# Minibinder substitutions against ribonuclease VapC

A glycine with an accessible backbone sat in a loop between two helical stretches of the site on the target, the bacterial ribonuclease VapC. Both stretches mixed leucines with acidic side chains.

Target sequence: MIVVDASAMIEVLVGGDTDPALLDELTGDIAAPHVLDLEVLSVLRGLTLAGKLAPETADRALQEYFQLNIQRHSTALLAGRIWHLRYQFTAYDASYLALAEALGVPLITCDKKLAPPGHRAEVRLFPL

Starting binder, 63 residues: MSLEEFLEDYRKASPNARRNAALAIIVYFQKKGNRAKKTIEKLKEQLEKEGVLDKFLKILEEQ

The binder's first helix lay against target Leu23, Asp24 and Thr27. Its second helix ran from that glycine, target Gly28, past target Gln67 and Glu64 toward target Val12. All structures and the direction of every binding change came from computation, and none was checked by measurement. Each design made substitutions in the baseline, meaning the best binder up to that point.

Design 1. In the p.Asn20Glu/p.Val27Ile variant, the binder's predicted hold on the target was weaker, and the start remained the baseline. Binder Asn20 had hydrogen-bonded to the backbone of target Gly28 and Asn69, while binder Val27 had rested on target Val12 and Leu23. The variant could not be placed reliably. Glutamate lacks asparagine's amide donor, a plausible cause, although the two substitutions were not separated.

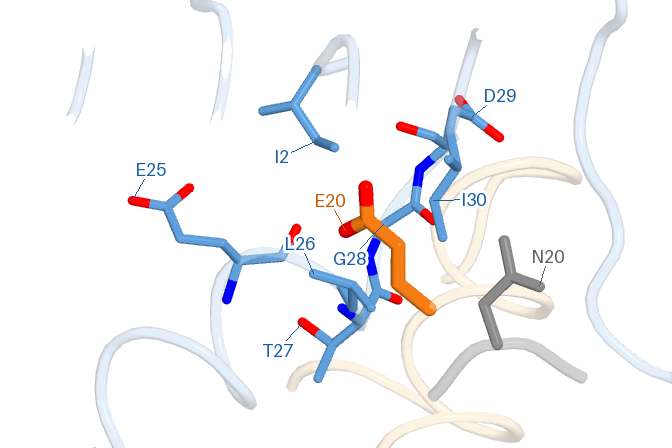
Binder p.Asn20Glu near target Gly28, Asp29 and Ile30, with the old side chain gray, the new one orange and target residues blue. The close-ups each come from a single predicted structure, whose polar contacts are dashed; the text follows the consensus of the predictions, so the two can differ.

Design 2. In the modelled complex, p.Glu62Arg bound more favorably than the baseline and was carried forward. Binder Glu62 had grazed target Gln63, and the arginine found no lasting partner, though binder Gln30 came to rest against target Arg60. Replacing a negative charge with a positive one may have suited this acidic target at a distance.

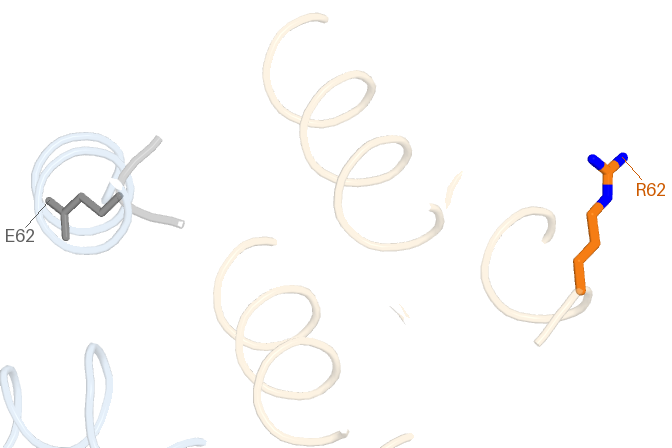
Binder p.Glu62Arg, with no target residue close enough to draw.

Design 3. The p.Phe6Arg variant was expected to bind more weakly than the baseline and was dropped. Phe6, in the binder's first helix, had covered target Leu23, Asp24 and Thr27, whereas arginine gave no dependable arrangement of the complex. A flexible, charged side chain probably replaced the ring's flat, nonpolar surface poorly.

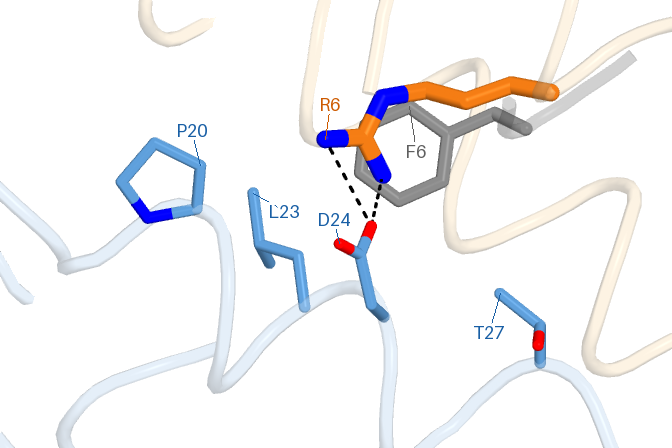
Binder p.Phe6Arg beside target Pro20, Leu23, Asp24 and Thr27.

Design 4. With p.Asp9Lys/p.Lys55Asn, the computed hold was stronger, and both substitutions entered the baseline. Binder Asp9 had faced the like charge of target Asp24; lysine formed a salt bridge there and still lay against target Thr27. Binder Asn55 only brushed target Gln67, whose side chain gained a hydrogen bond from binder Arg19. Turning repulsion into attraction was the likeliest explanation, but it was not tested alone.

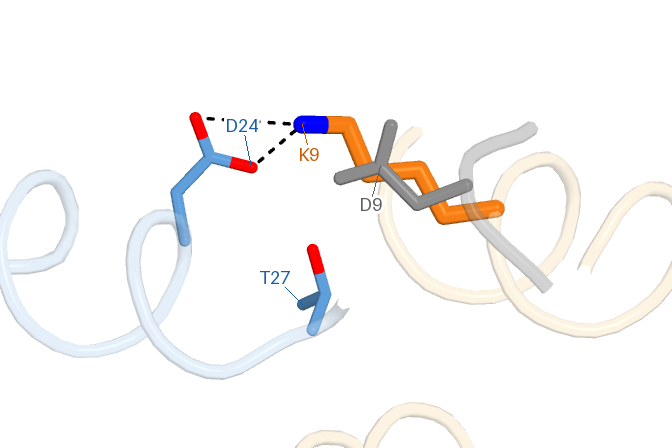
Binder p.Asp9Lys beside target Asp24 and Thr27.

Design 5. As modelled, p.Ile26Lys bound far less favorably than the baseline. Ile26, in the binder's second helix, had scarcely reached target Glu64, and lysine made a salt bridge with it. However, binder Arg19 lost its side-chain bond to target Gln67, binder Leu23 left that glutamine, and binder Lys31 lost its bond to the target Val12 backbone. The new pair apparently cost more in surrounding fit than it returned.

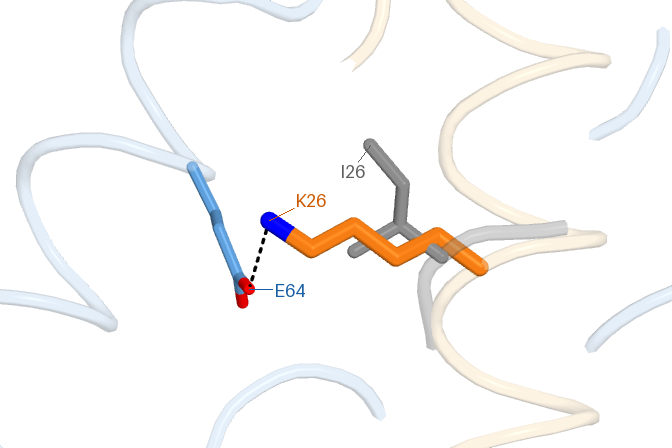
Binder p.Ile26Lys beside target Glu64.

Design 6. For p.Gln30Asp, the expectation was weaker binding than the baseline. Binder Gln30 had hydrogen-bonded to target Glu64, and aspartate put a negative charge beside that carboxylate, presumably exchanging attraction for repulsion. Binder Arg19 and Leu23 also lost contacts with target Gln67.

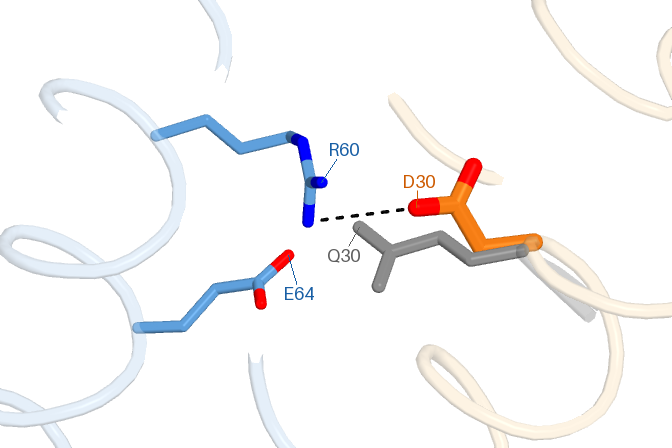
Binder p.Gln30Asp beside target Arg60 and Glu64.

Design 7. In the p.Asn20His variant, the predicted hold was far weaker. Besides bonding to the target backbone, binder Asn20 had nestled against target Ile30, Leu68 and Asn69. Histidine left the binder without a trustworthy placement. Its ring can form hydrogen bonds, but perhaps not within the space and geometry that suited a small amide.

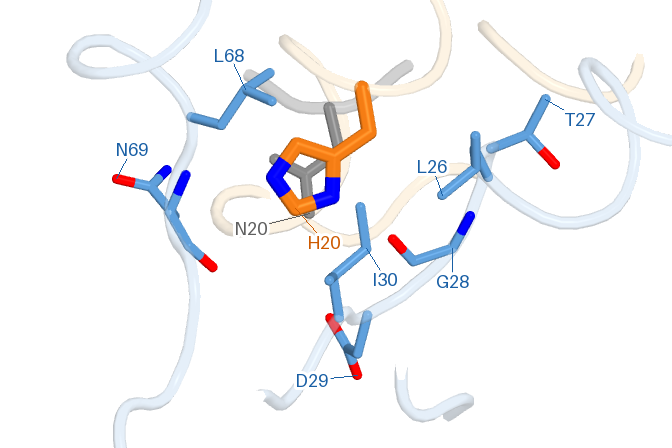
Binder p.Asn20His among target Gly28, Ile30, Leu68 and Asn69.

Design 8. In the computed complex, p.Asp54Glu bound less favorably than the baseline. Binder loop residue Asp54 had made a backbone hydrogen bond to target Gln67, while glutamate kept no stable contact. Binder Arg19 and Leu23 also lost contacts with that glutamine, although binder Ile59 reached target Glu64. With charge unchanged, the extra length may have shifted the loop.

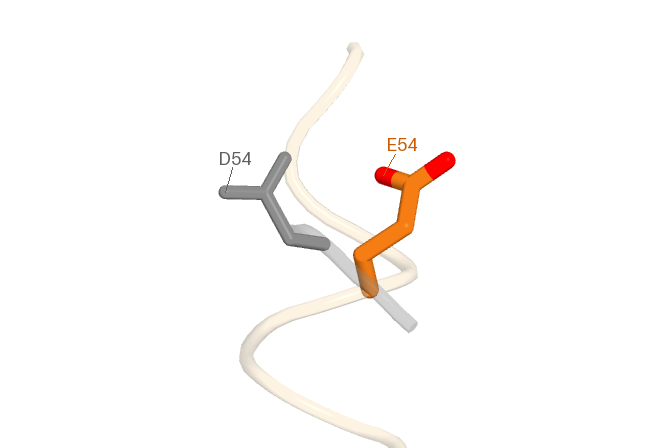
Binder p.Asp54Glu, with no target residue near enough to show.

Design 9. The p.Ala24Leu/p.Lys44Tyr variant was predicted to show weaker binding than the baseline. Binder Ala24 had touched target Leu23, and leucine also reached target Leu26 and Thr27, but binder Asn20 lost contact with target Ile30, as did binder Val27 with target Leu23. In the binder's third helix, tyrosine removed the salt bridge from Lys44 to target Glu64. Crowding, the missing bridge or both could have been responsible.

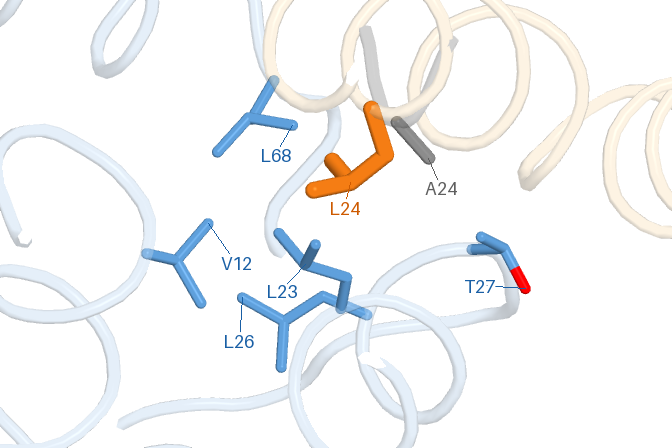
Binder p.Ala24Leu beside target Leu23, Leu26 and Thr27.

Design 10. With p.Arg19Met, the modelled hold was much weaker. Arg19, in the binder's second helix, had hydrogen-bonded to the backbone and side chain of target Gln67. Methionine merely skimmed target Gln67 and Asn69. It offered length without donor groups, which suggested that arginine's polar tip was what mattered.

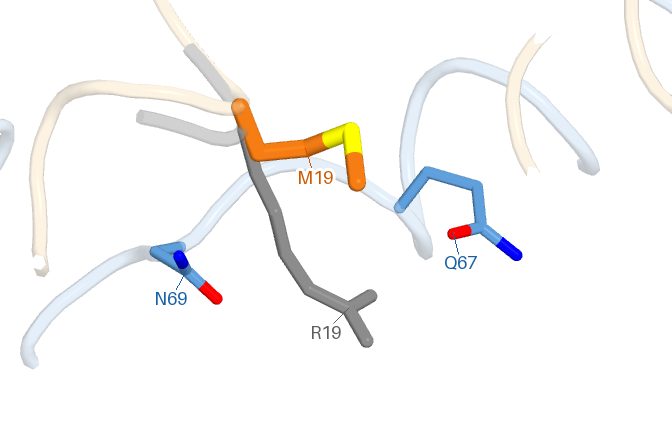
Binder p.Arg19Met beside target Gln67 and Asn69.

Design 11. Modelled with the target, p.Lys9Arg/p.Val27Arg bound less favorably than the baseline. Binder Arg9 preserved the salt bridge to target Asp24, and binder Arg27 kept valine's contacts while adding bonds to the backbone of target Val12 and Gly15. Meanwhile, binder Arg19, Gln30 and Lys31 lost bonds to target Gln67, Glu64 and Val12, respectively. Binder Arg27 may have competed with its neighbor Lys31, but neither substitution was isolated.

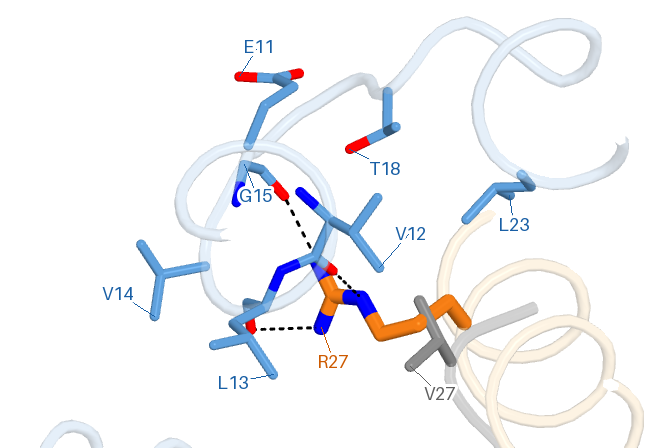
Binder p.Val27Arg beside target Val12, Gly15, Thr18 and Leu23.

Design 12. The p.Asn20Arg variant was expected to bind far more weakly than the baseline. Binder Asn20 had bridged the backbone of target Gly28 and Asn69, and with arginine no credible binding position emerged. Arginine is rich in donors, so this result, like that for histidine, pointed to a need for asparagine's size and shape.

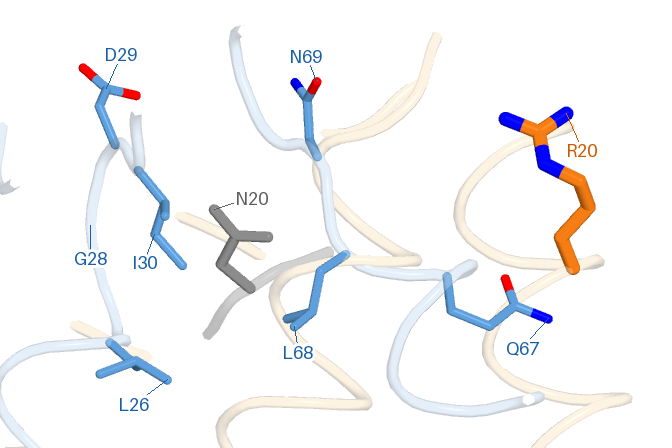
Binder p.Asn20Arg overlaid on the earlier complex near target Gly28, Ile30 and Asn69.

Design 13. In the p.Phe6Trp/p.Phe56Trp variant, the predicted hold was about the same, and the baseline stayed. Binder Trp6 covered target Leu23, Asp24 and Thr27, and binder Trp56 lay on target Gln63, as the phenylalanines had. Nearby packing was both gained and lost. The larger rings seemed to be tolerated together without net benefit.

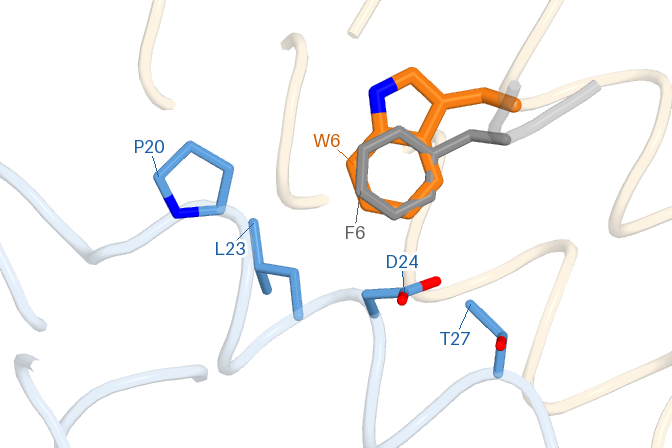
Binder p.Phe6Trp beside target Pro20, Leu23, Asp24 and Thr27.

Design 14. In the modelled complex, p.Asn16Glu/p.Lys42Glu bound less favorably than the baseline. Binder position 16 kept its backbone bond to target Asn69, and binder position 42 had no persistent contact before or after. Binder Arg19 lost its bond to the target Gln67 side chain. Added negative charge may have been unwelcome near an acidic target, though the local contacts implicated neither substitution.

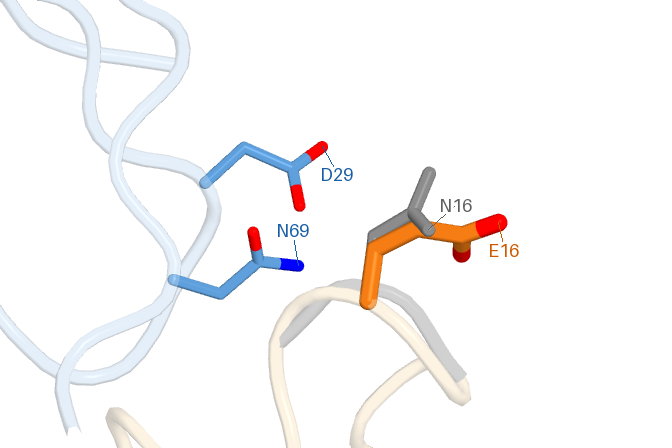
Binder p.Asn16Glu beside target Asp29 and Asn69.

Design 15. For p.Lys31Asn, the prediction was weaker binding than the baseline. Binder Lys31 had reached from the second helix to bond with target Thr18 and the backbone of target Glu11, Val12 and Gly15. Asparagine bonded only to the target Leu13 backbone, and binder Val27 slipped off target Val12. A short, neutral amide probably could not serve that cluster of oxygens as lysine's ammonium group had.

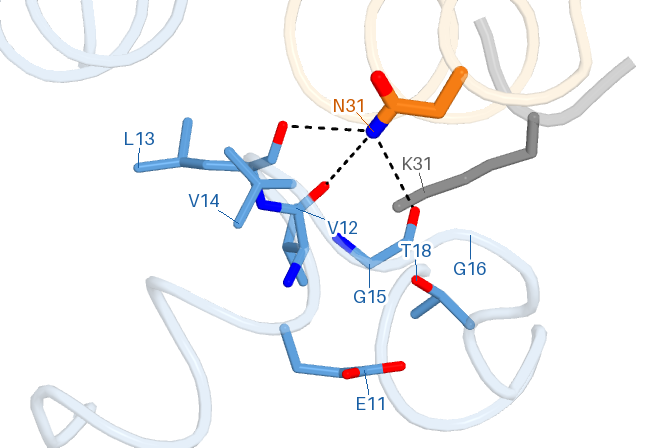
Binder p.Lys31Asn beside target Glu11, Val12, Leu13, Gly15 and Thr18.

Design 16. With p.Ala24Ser, the computed hold was weaker. Binder Ser24 exchanged alanine's contact with target Leu23 for a hydrogen bond to the target Leu26 backbone, while binder Arg19 and Leu23 lost contacts with target Gln67. The new bond may not have repaid the cost of stripping water from a hydroxyl in nonpolar surroundings.

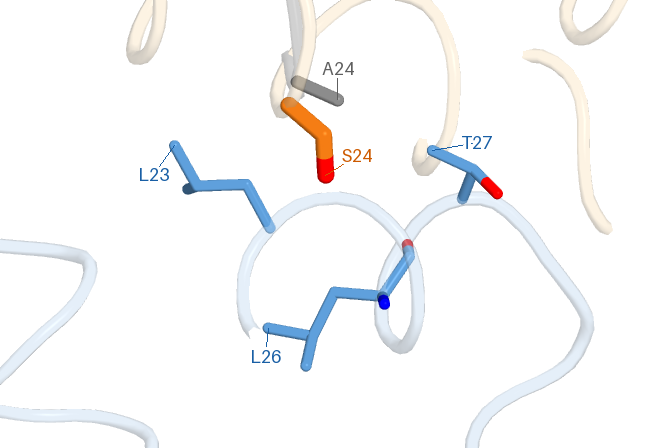
Binder p.Ala24Ser beside target Leu23, Leu26 and Thr27.

Design 17. As computed, p.Asn16Tyr/p.Ala24Trp bound far less favorably than the baseline. Binder Asn16 had made a backbone bond to target Asn69, and binder Ala24 had sat against target Leu23; the variant's placement was too uncertain to assign contacts. Tryptophan plausibly overfilled alanine's space, in keeping with design 9, but the tyrosine could also have contributed.

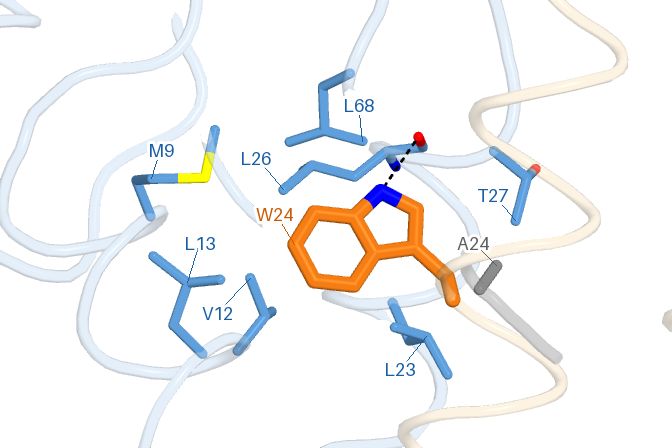
Binder p.Ala24Trp among target Val12, Leu23, Leu26, Thr27 and Leu68.

Design 18. The p.Glu48Pro variant was expected to show weaker binding than the baseline. Neither residue at binder position 48 engaged the target steadily, yet binder Arg19 and Leu23 lost contacts with target Gln67. Proline lacks the backbone NH that a helix uses, so it may have acted indirectly by distorting the binder's third helix.

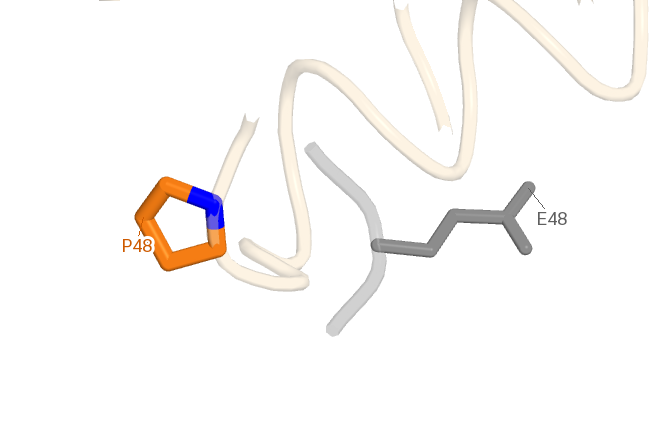
Binder p.Glu48Pro, with no target residue within drawing range.

Design 19. In the p.Leu57Ala variant, the predicted hold was far stronger, and the substitution was kept. Binder loop residue Leu57 had made no lasting target contact, and alanine only grazed target Gln63. Around it, binder Phe56 gained a backbone hydrogen bond to target Gln63, binder Ile59 settled against the same residue, and binder Leu60 met target Leu62. Removing bulk probably let the loop lie closer to the target helix.

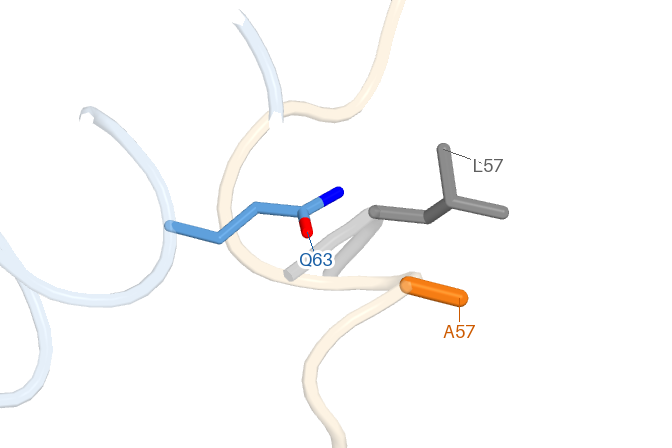
Binder p.Leu57Ala beside target Gln63.

The best binder overall was design 19, which carried p.Asp9Lys/p.Lys55Asn/p.Leu57Ala/p.Glu62Arg. It was predicted to bind far better than the start, and its interface was modelled with confidence.

Final sequence: MSLEEFLEKYRKASPNARRNAALAIIVYFQKKGNRAKKTIEKLKEQLEKEGVLDNFAKILERQ

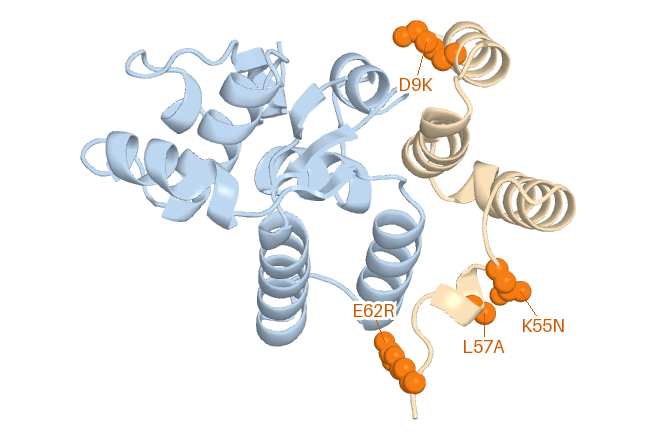
The whole final complex, with the target pale blue, the binder pale orange and side chains that differ from the start as orange spheres.

The predictions favored an interface carried by the binder's second helix. Binder Asn20 supplied a compact amide for the backbone of target Gly28 and Asn69, and binder Arg19 supplied donors for target Gln67, whose side-chain bond vanished in many poorer designs. Further along, the preference was for a small, nonpolar binder Ala24 against target Leu23, a neutral donor such as binder Gln30 facing target Glu64, and the long, positive binder Lys31 at the backbone around target Val12. Binder Val27 was retained, although its alternatives were tried only alongside other substitutions.

On the flanks, the predictions favored an aromatic ring at binder position 6, a positive charge at binder position 9 opposite target Asp24, and a small residue at binder position 57, with its hydrophobic neighbors lying along target Leu62, Gln63 and Gln67. They went against designs with added negative charge, larger residues at binder positions 20 and 24, or proline within the third helix. A new salt bridge or hydrogen bond brought no predicted gain in the designs where the second helix's established hydrogen bonds gave way.